# Fitting a minibinder to a charged helical surface

The site on this four helix bundle protein from the Terrabacteria group posed a mixed chemical problem. Its leucines and valine lay among arginines and acidic residues, so a binder had to cover greasy patches while accommodating charges of both signs. All structures and outcomes here were computed rather than measured, and real binding may differ.

Target sequence: MEERLASGHGMARGRSYQDLVAWQRGMDLAEAVYTVTKSWPREERYSLTDQLRRAVVAVPSNIAEGHGRTGPREFLHHCSIACGSLSEAETQLLLAHHLGYVDQPTQDQLMHQTSETARLLHGLMKRLRSSIS

Starting 94-residue minibinder: SRRRRRNRRRQRRHKRILRRHLRKRGLSDEKIELVLDAFDAVADTGSFDLDSDLDLEFALGASFRKLRKAGVDLTAADWEIRARASDDLLDEID

The predicted pose of the binder on its target:
Amino acid sequence: MEERLASGHGMARGRSYQDLVAWQRGMDLAEAVYTVTKSWPREERYSLTDQLRRAVVAVPSNIAEGHGRTGPREFLHHCSIACGSLSEAETQLLLAHHLGYVDQPTQDQLMHQTSETARLLHGLMKRLRSSIS
Amino acid sequence: SRRRRRNRRRQRRHKRILRRHLRKRGLSDEKIELVLDAFDAVADTGSFDLDSDLDLEFALGASFRKLRKAGVDLTAADWEIRARASDDLLDEID
């Protein structure tokens, strides 16, 4: 079982999770959030900042984990979890803006990146569903 | 081989569509050629079935990672354009 799973991913020369555009954009979003949140109030270090950083990290993490599992159904499941993490991050960005931590131009950019990551992720999920039939 | 010949035909079609979407979204001609050259290099490995949408998605992403590893000077906006155009291609050929 483990060796077959590793062998399925042993085609990594052409099919690494790092080759997925949804993963690449998810990583870009996570980096942007880390950069923006550096300036947030220290009181949020273990609260909103921590929660938002965890949510955006979970996006590419779940895509990578799903790629590492057997078959497209398990991959699709982890992509669904990544979608949930994007919604969580979106909510936390909206809250941060309401609290005054993020100015409007920065908020617009982060919300755009979140939306684009979701669009790419939904495209991947569509293609995975097609391969299941 | 027959697979290699079929892939070259698909490769030309995919490049044509990808070029159109990259240009439409505002990527400069110089940067478009860099993206297409990276796609050619990835496609020429023979590791991907370009008739498969999922394989094509991996191939497109691999070409972008190749550009990033090579240190190609693309702005954040340029990286977004190539990701959007990649998805446009996949949607168009579906």
């Amino acid at each position: 079982m483990e060796e077959r799973l590793a062998s399925g991913h042993g085609m990594a020369r052409g099919r690494s999770y790092q080759d997925l555009v949804a993963w690449q954009r998810g990583m870009d979003l996570a980096e942007a959030v880390y950069t923006v949140t550096k300036s947030w109030p220290r009181e949020e270090r273990y609260s909103l900042t921590d929660q938002l950083r965890r949510a955006v990290v979970a996006v590419p993490s779940n895509i990578a984990e799903g790629h590492g599992r057997t078959g497209p159904r398990e991959f699709l499941h982890h992509c669904s979890i990544a979608c949930g993490s994007l919604s969580e991050a979106e909510t936390q960005l909206l809250l941060a803006h309401h609290l005054g931590y993020v100015d409007q131009p920065t908020q617009d950019q982060l919300m755009h990146q979140t939306s684009e990551t979701a669009r790419l992720l939904h495209g991947l999920m569509k293609r995975l569903r097609s391969s299941i039939s | 081989s027959r697979r290699r010949r079929r892939n070259r035909r698909r490769q030309r079609r995919h490049k044509r569509i990808l070029r159109r979407h990259l240009r439409k979204r505002g990527l400069s001609d110089e940067k478009i050629e860099l993206v297409l050259d990276a796609f050619d290099a990835v496609a020429d490995t023979g590791s991907f079935d370009l008739d498969s949408d999922l394989d094509l998605e991996f191939a497109l992403g691999a070409s972008f990672r190749k550009l990033r590893k090579a240190g190609v000077d693309l702005t954040a906006a340029d990286w977004e354009i190539r990701a959007r155009a990649s998805d446009d291609l996949l949607d168009e050929i579906d």

A script chose each round's swaps and applied them to the running best, initially the starting design.

## Helix 3 and the preceding loop

Round 1 changed binder arginine 68 to histidine; the arginine had formed a salt bridge with target Asp28. With this swap included, the binder was predicted to fall far short of the running best. No reliable placement emerged, perhaps because histidine, shorter and mostly neutral, could not maintain the bridge.

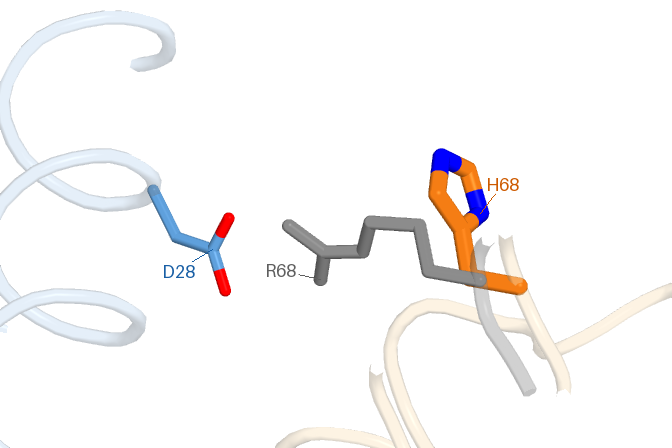
Arginine 68 (old, gray) to histidine (new, orange), overlaid on the earlier pose beside target Asp28 (blue). Only one of the repeated predictions is pictured each time, with dashes for its possible hydrogen bonds; the description keeps to bonds found in a majority of the models.

Round 2 changed binder phenylalanine 48 to asparagine and glutamate 57 to isoleucine. The ring had rested against target Gly14 and Arg15, and the acid had paired with target Arg127. Given both swaps, the complex was expected to be far less stable. Its arrangement was uncertain, and either loss could have been responsible.

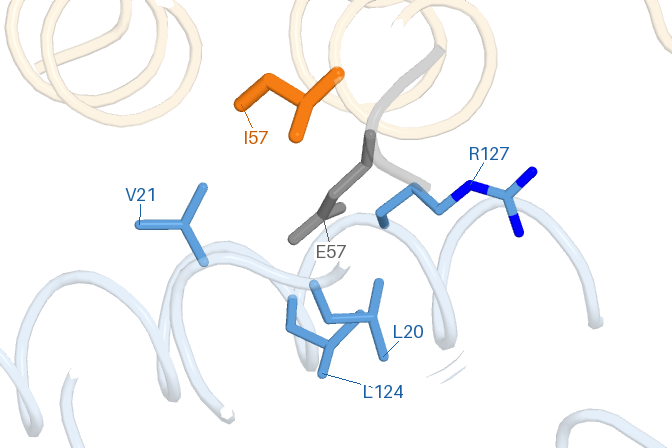
Glutamate 57 to isoleucine, with target Leu20, Val21, Leu124 and Arg127.

Round 3 changed binder phenylalanine 48 to tyrosine, at that same Gly14 and Arg15 patch. Next to the running best, this variant was predicted to bind better, and it was carried forward. Tyr48 still lay against target Arg15, which gained a backbone hydrogen bond from binder Ser47, although salt bridges to target Arg25 and Glu116 disappeared. A more polar ring may have seated the loop better.

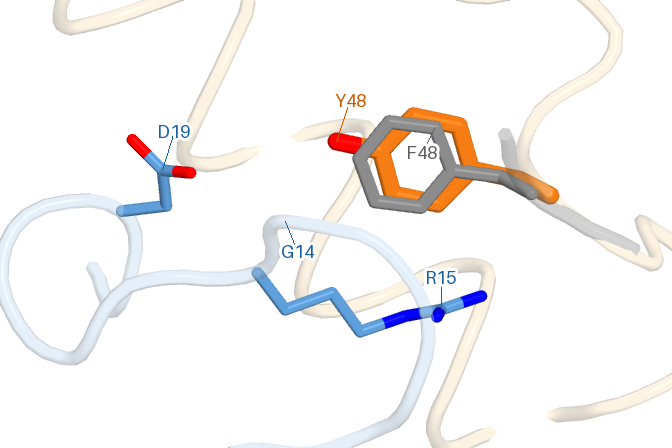
Phenylalanine 48 to tyrosine, with target Gly14, Arg15 and Asp19.

Round 4 changed binder leucine 54 to alanine and glutamate 57 to asparagine. Leu54 had touched target Met11 and Leu128; Glu57 had met target Leu124 and Arg127. The binder bearing both was predicted to stick far worse than the running best. It found no convincing position, plausibly from losing hydrophobic bulk and a charge pair together.

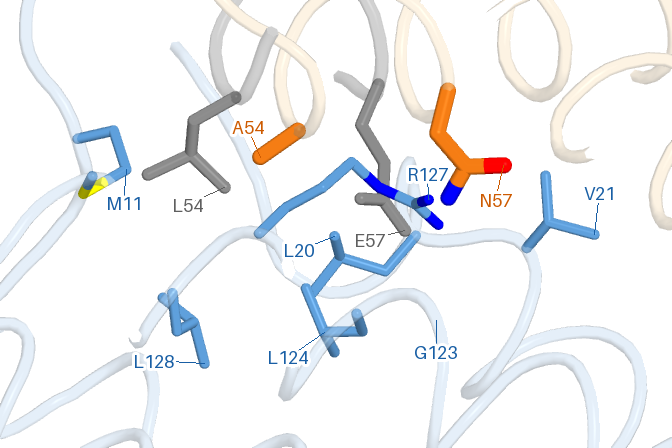
Leucine 54 to alanine and glutamate 57 to asparagine, overlaid on the earlier pose near target Met11, Arg127 and Leu128.

Round 5 changed binder arginine 65 to glutamine; the arginine had lain against target Gln18 and paired with target Asp19. Predicted binding afterward was far worse than that of the running best. The placement was unresolved, suggesting that a neutral amide could not replace the positive charge.

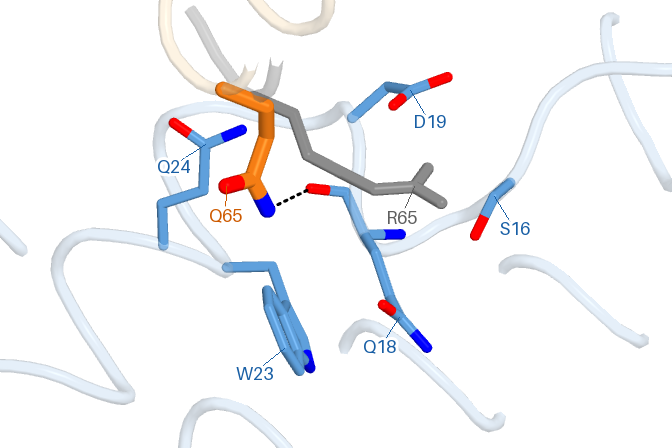
Arginine 65 to glutamine, with target Gln18 and Asp19.

Round 6 changed binder aspartate 55, a salt-bridge partner of target Arg15, to serine. As long as it carried this swap, the binder was expected to trail the running best badly. No dependable pose appeared, probably because a hydroxyl attracts arginine less than a carboxylate does.

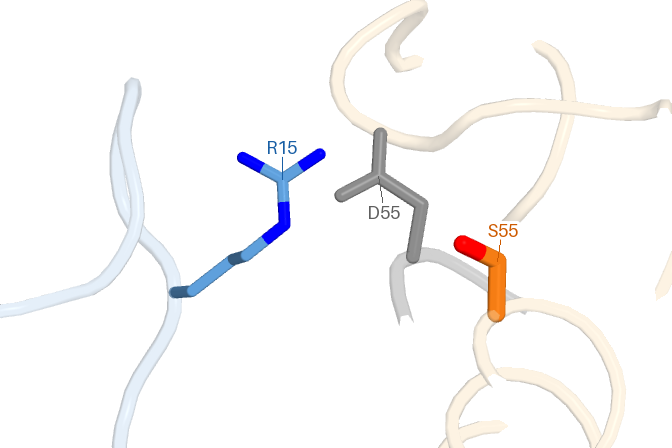
Aspartate 55 to serine, overlaid on the earlier pose beside target Arg15.

## Along helix 4

Round 7 changed binder alanine 76 to glutamate and glutamate 80 to serine. Ala76 had lacked a steady partner; Glu80 had hydrogen-bonded to target His112 while sitting near the like-charged target Glu116. Once the binder acquired both, the modelled complex was far more stable, and both were kept.

Glu76 formed a salt bridge with target Arg25 and a hydrogen bond with target Gln113, despite nearby acids. Ser80 hydrogen-bonded to target His112 and Glu116. Relocating the negative charge probably improved the electrostatic fit, but neither swap was tested alone.

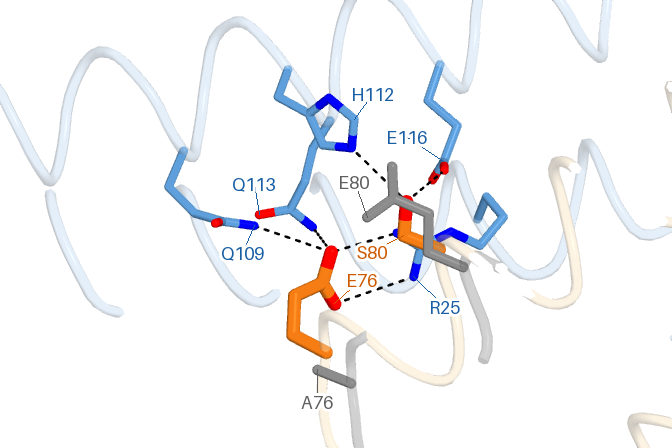
Alanine 76 to glutamate and glutamate 80 to serine, with target Arg25, His112, Gln113 and Glu116.

Round 8 changed binder aspartate 87 to serine; the aspartate had touched target Leu120 and formed a salt bridge with target Arg127. Compared with the running best, this variant was predicted to bind far worse. It could not be placed reliably, and serine may have been too short to reach those partners.

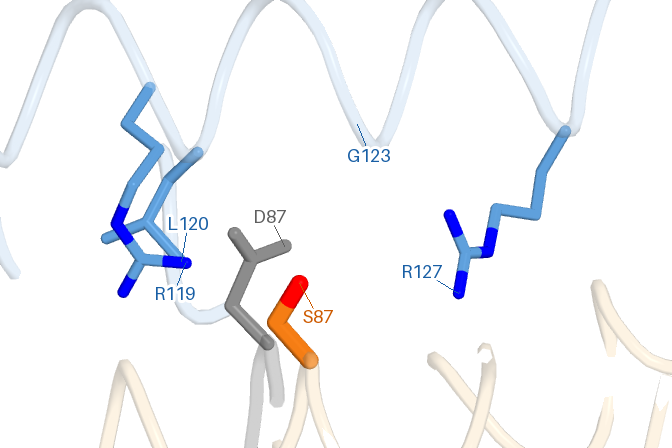
Aspartate 87 to serine, with target Leu120 and Arg127.

Round 9 changed binder alanine 83 to glutamate and leucine 90 to glutamate. Ala83 had nestled against target Arg25 and Leu120, and Leu90 against target Arg127. The binder bearing these acids was expected to hold on far more weakly than the running best. Its position was uncertain; close packing may have left little room for new charges, even beside arginines.

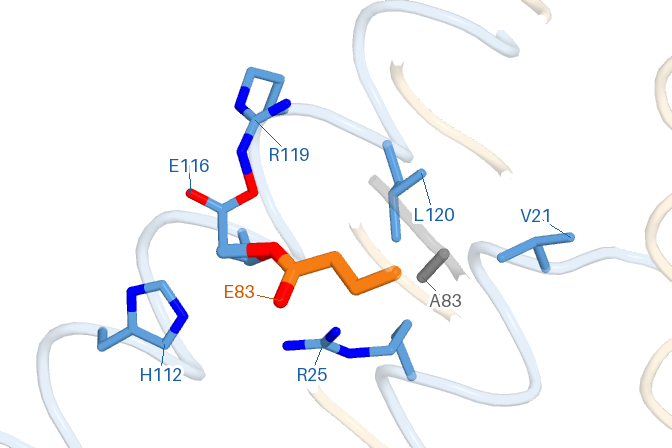
Alanine 83 to glutamate, with target Arg25, Glu116 and Leu120.

Round 10 changed binder arginine 84 to lysine; the arginine had leaned on target Glu116, near target Arg119. Computed binding after this swap was far below that of the running best. Lys84 only grazed target His112 and Glu116, and binder Glu76 lost its hydrogen bond to target Gln113. Since charge was conserved, arginine's broad, flat tip probably mattered.

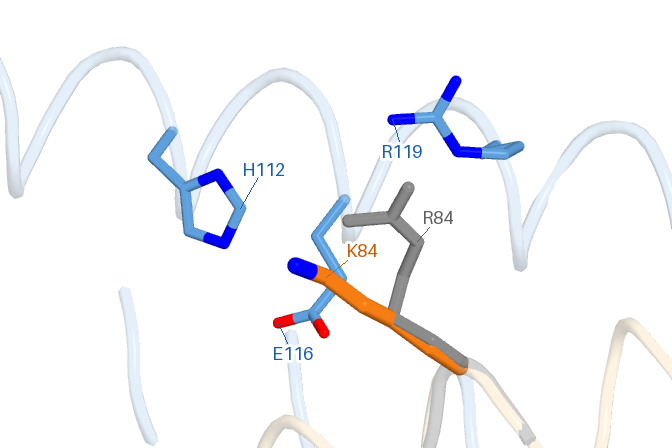
Arginine 84 to lysine, with target His112, Glu116 and Arg119.

## Around target Leu20 and His67

Round 11 changed binder phenylalanine 58 to glutamate; the ring had sat among target Ala12, Arg15, Leu20 and His67. With this swap included, the binder was predicted to underperform the running best by a wide margin. Glu58 made no lasting contact, presumably because a carboxylate suited this partly hydrophobic patch poorly.

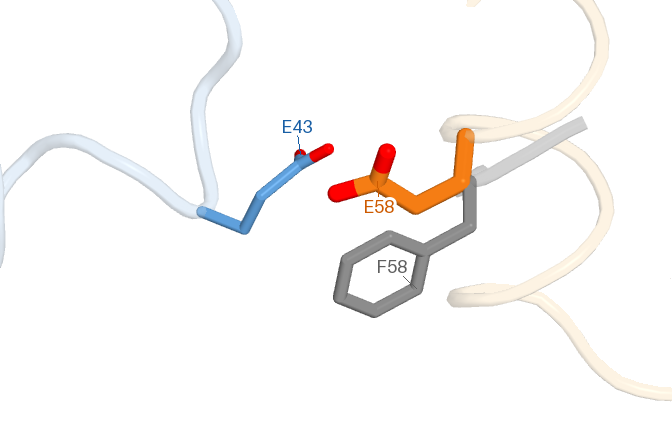
Phenylalanine 58 to glutamate, with the old binder overlaid on the new pose and target Glu43 drawn.

Round 12 changed binder histidine 21, which had no steady target contact, to tyrosine, and phenylalanine 58, in the patch just described, to tyrosine. Given both, the complex was expected to be far less stable. Tyr21 merely brushed target Glu116, while Tyr58 stayed in the patch and hydrogen-bonded to target His67. Binder Glu76 lost its bridge to target Arg25, a possible cause that could not be assigned to either swap.

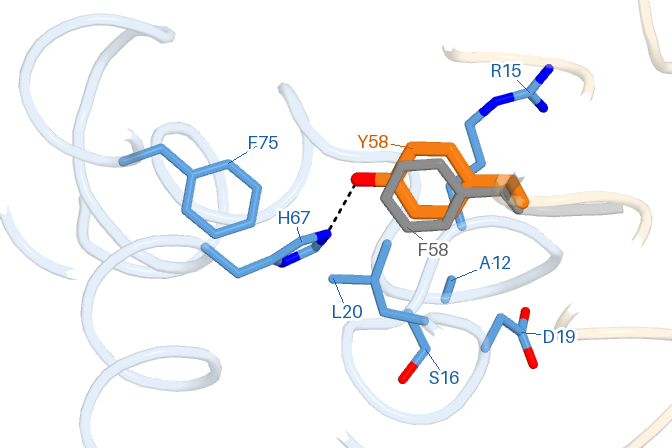
Phenylalanine 58 to tyrosine, with target Arg15, Leu20 and His67.

## Beside target Leu120 and Arg127

Round 13 changed binder aspartate 87, still touching target Leu120 and paired with target Arg127, to glutamine. Next to the running best, this variant was predicted to bind far better, and it took over. Gln87 kept the Leu120 contact and hydrogen-bonded to Arg127. Taken with the serine result, this suggested that reach and hydrogen bonding mattered more than charge.

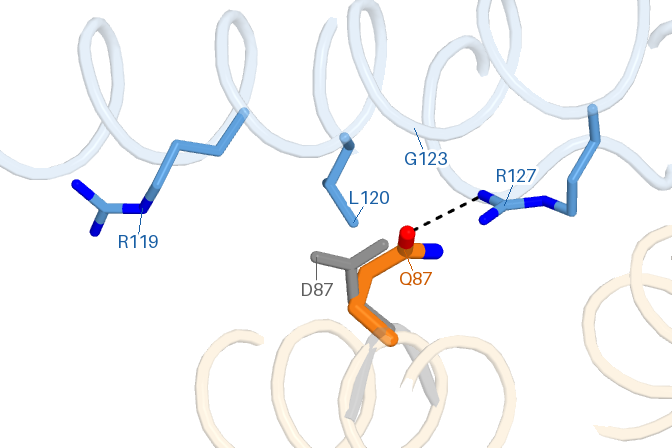
Aspartate 87 to glutamine, with target Leu120 and Arg127.

## The loop and the rings of helix 3

Round 14 changed binder serine 47 to aspartate and phenylalanine 58 to tyrosine. Ser47 had made a backbone hydrogen bond to target Arg15; Phe58 had touched target Arg15, Asp19, Leu20 and His67. The binder bearing both was predicted to stick about as well as the running best, and was not kept. The backbone bond persisted, and Tyr58 again hydrogen-bonded to target His67. Tyrosine thus seemed tolerable in this setting, though its companion swap and background differed from round 12.

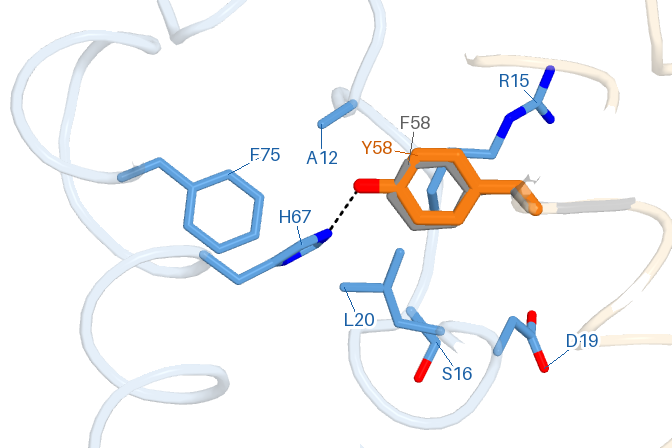
Phenylalanine 58 to tyrosine, with target Arg15, Asp19, Leu20 and His67.

Round 15 changed binder serine 47 to tyrosine and leucine 90 to glutamine, residues that had contacted target Arg15 and Arg127, respectively. Predicted binding afterward was far worse than that of the running best. No trustworthy arrangement emerged; a crowded loop, lost leucine packing, or both could have contributed.

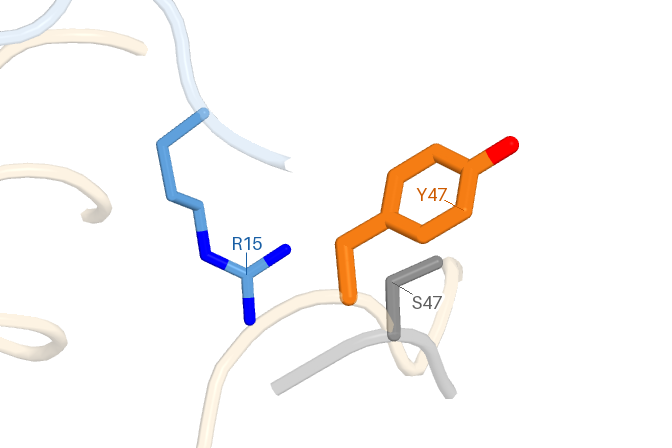
Serine 47 to tyrosine, overlaid on the earlier pose beside target Arg15.

Round 16 changed binder phenylalanine 64, which had covered target Val21, to valine. As long as this swap was present, the binder was expected to lag far behind the running best. Val64 touched target Gln24 instead, and binder Arg65 lost its hydrogen bond to target Gln18. Valine was probably too small to replace the ring.

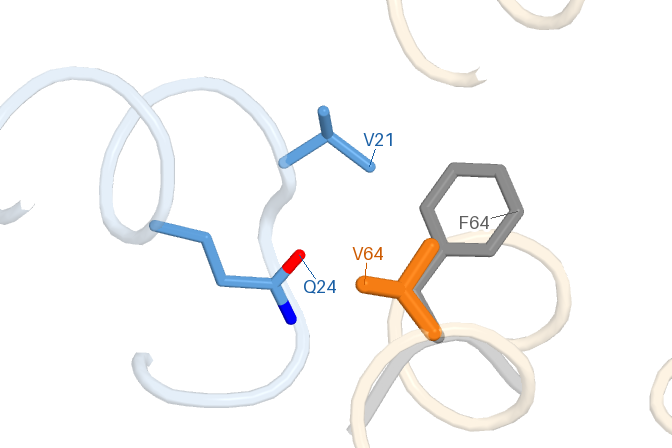
Phenylalanine 64 to valine, with target Val21 and Gln24.

## The whole interface

The overall best came from round 13, with a confidently modelled interface and far better predicted binding than the start. It carried phenylalanine 48 to tyrosine, alanine 76 to glutamate, glutamate 80 to serine and aspartate 87 to glutamine.

Final sequence: SRRRRRNRRRQRRHKRILRRHLRKRGLSDEKIELVLDAFDAVADTGSYDLDSDLDLEFALGASFRKLRKAGVDLTEADWSIRARASQDLLDEID

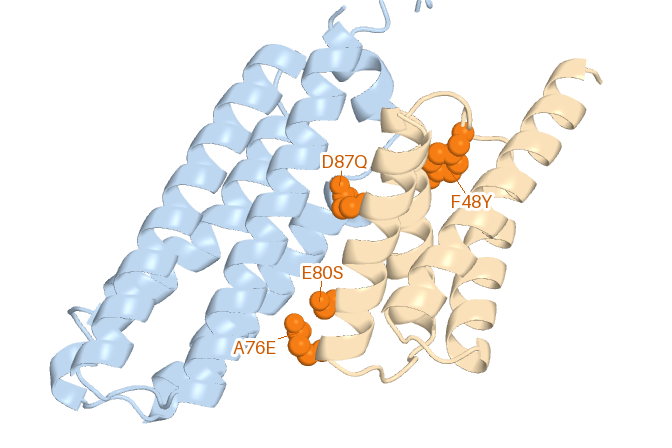
The final complex, with the target pale blue, the binder pale orange and changed side chains as orange spheres.

On the binder's loop and helix 3, the predictions favored aromatic rings at 48, 58 and 64, against target Arg15, Leu20 and Val21. They also favored binder Asp55, Arg65 and Arg68 opposite target Arg15, Asp19 and Asp28. On helix 4, they preferred Glu76 together with Ser80, arginine at 84 beside target Glu116, and glutamine at 87 reaching target Arg127.

Binder Leu54, Glu57, Ala83 and Leu90 looked worth keeping, although they were changed only in paired swaps. The changes to avoid, by these predictions, were removing the rings, neutralizing helix 3's salt bridges, and shortening side chains that had to reach a partner.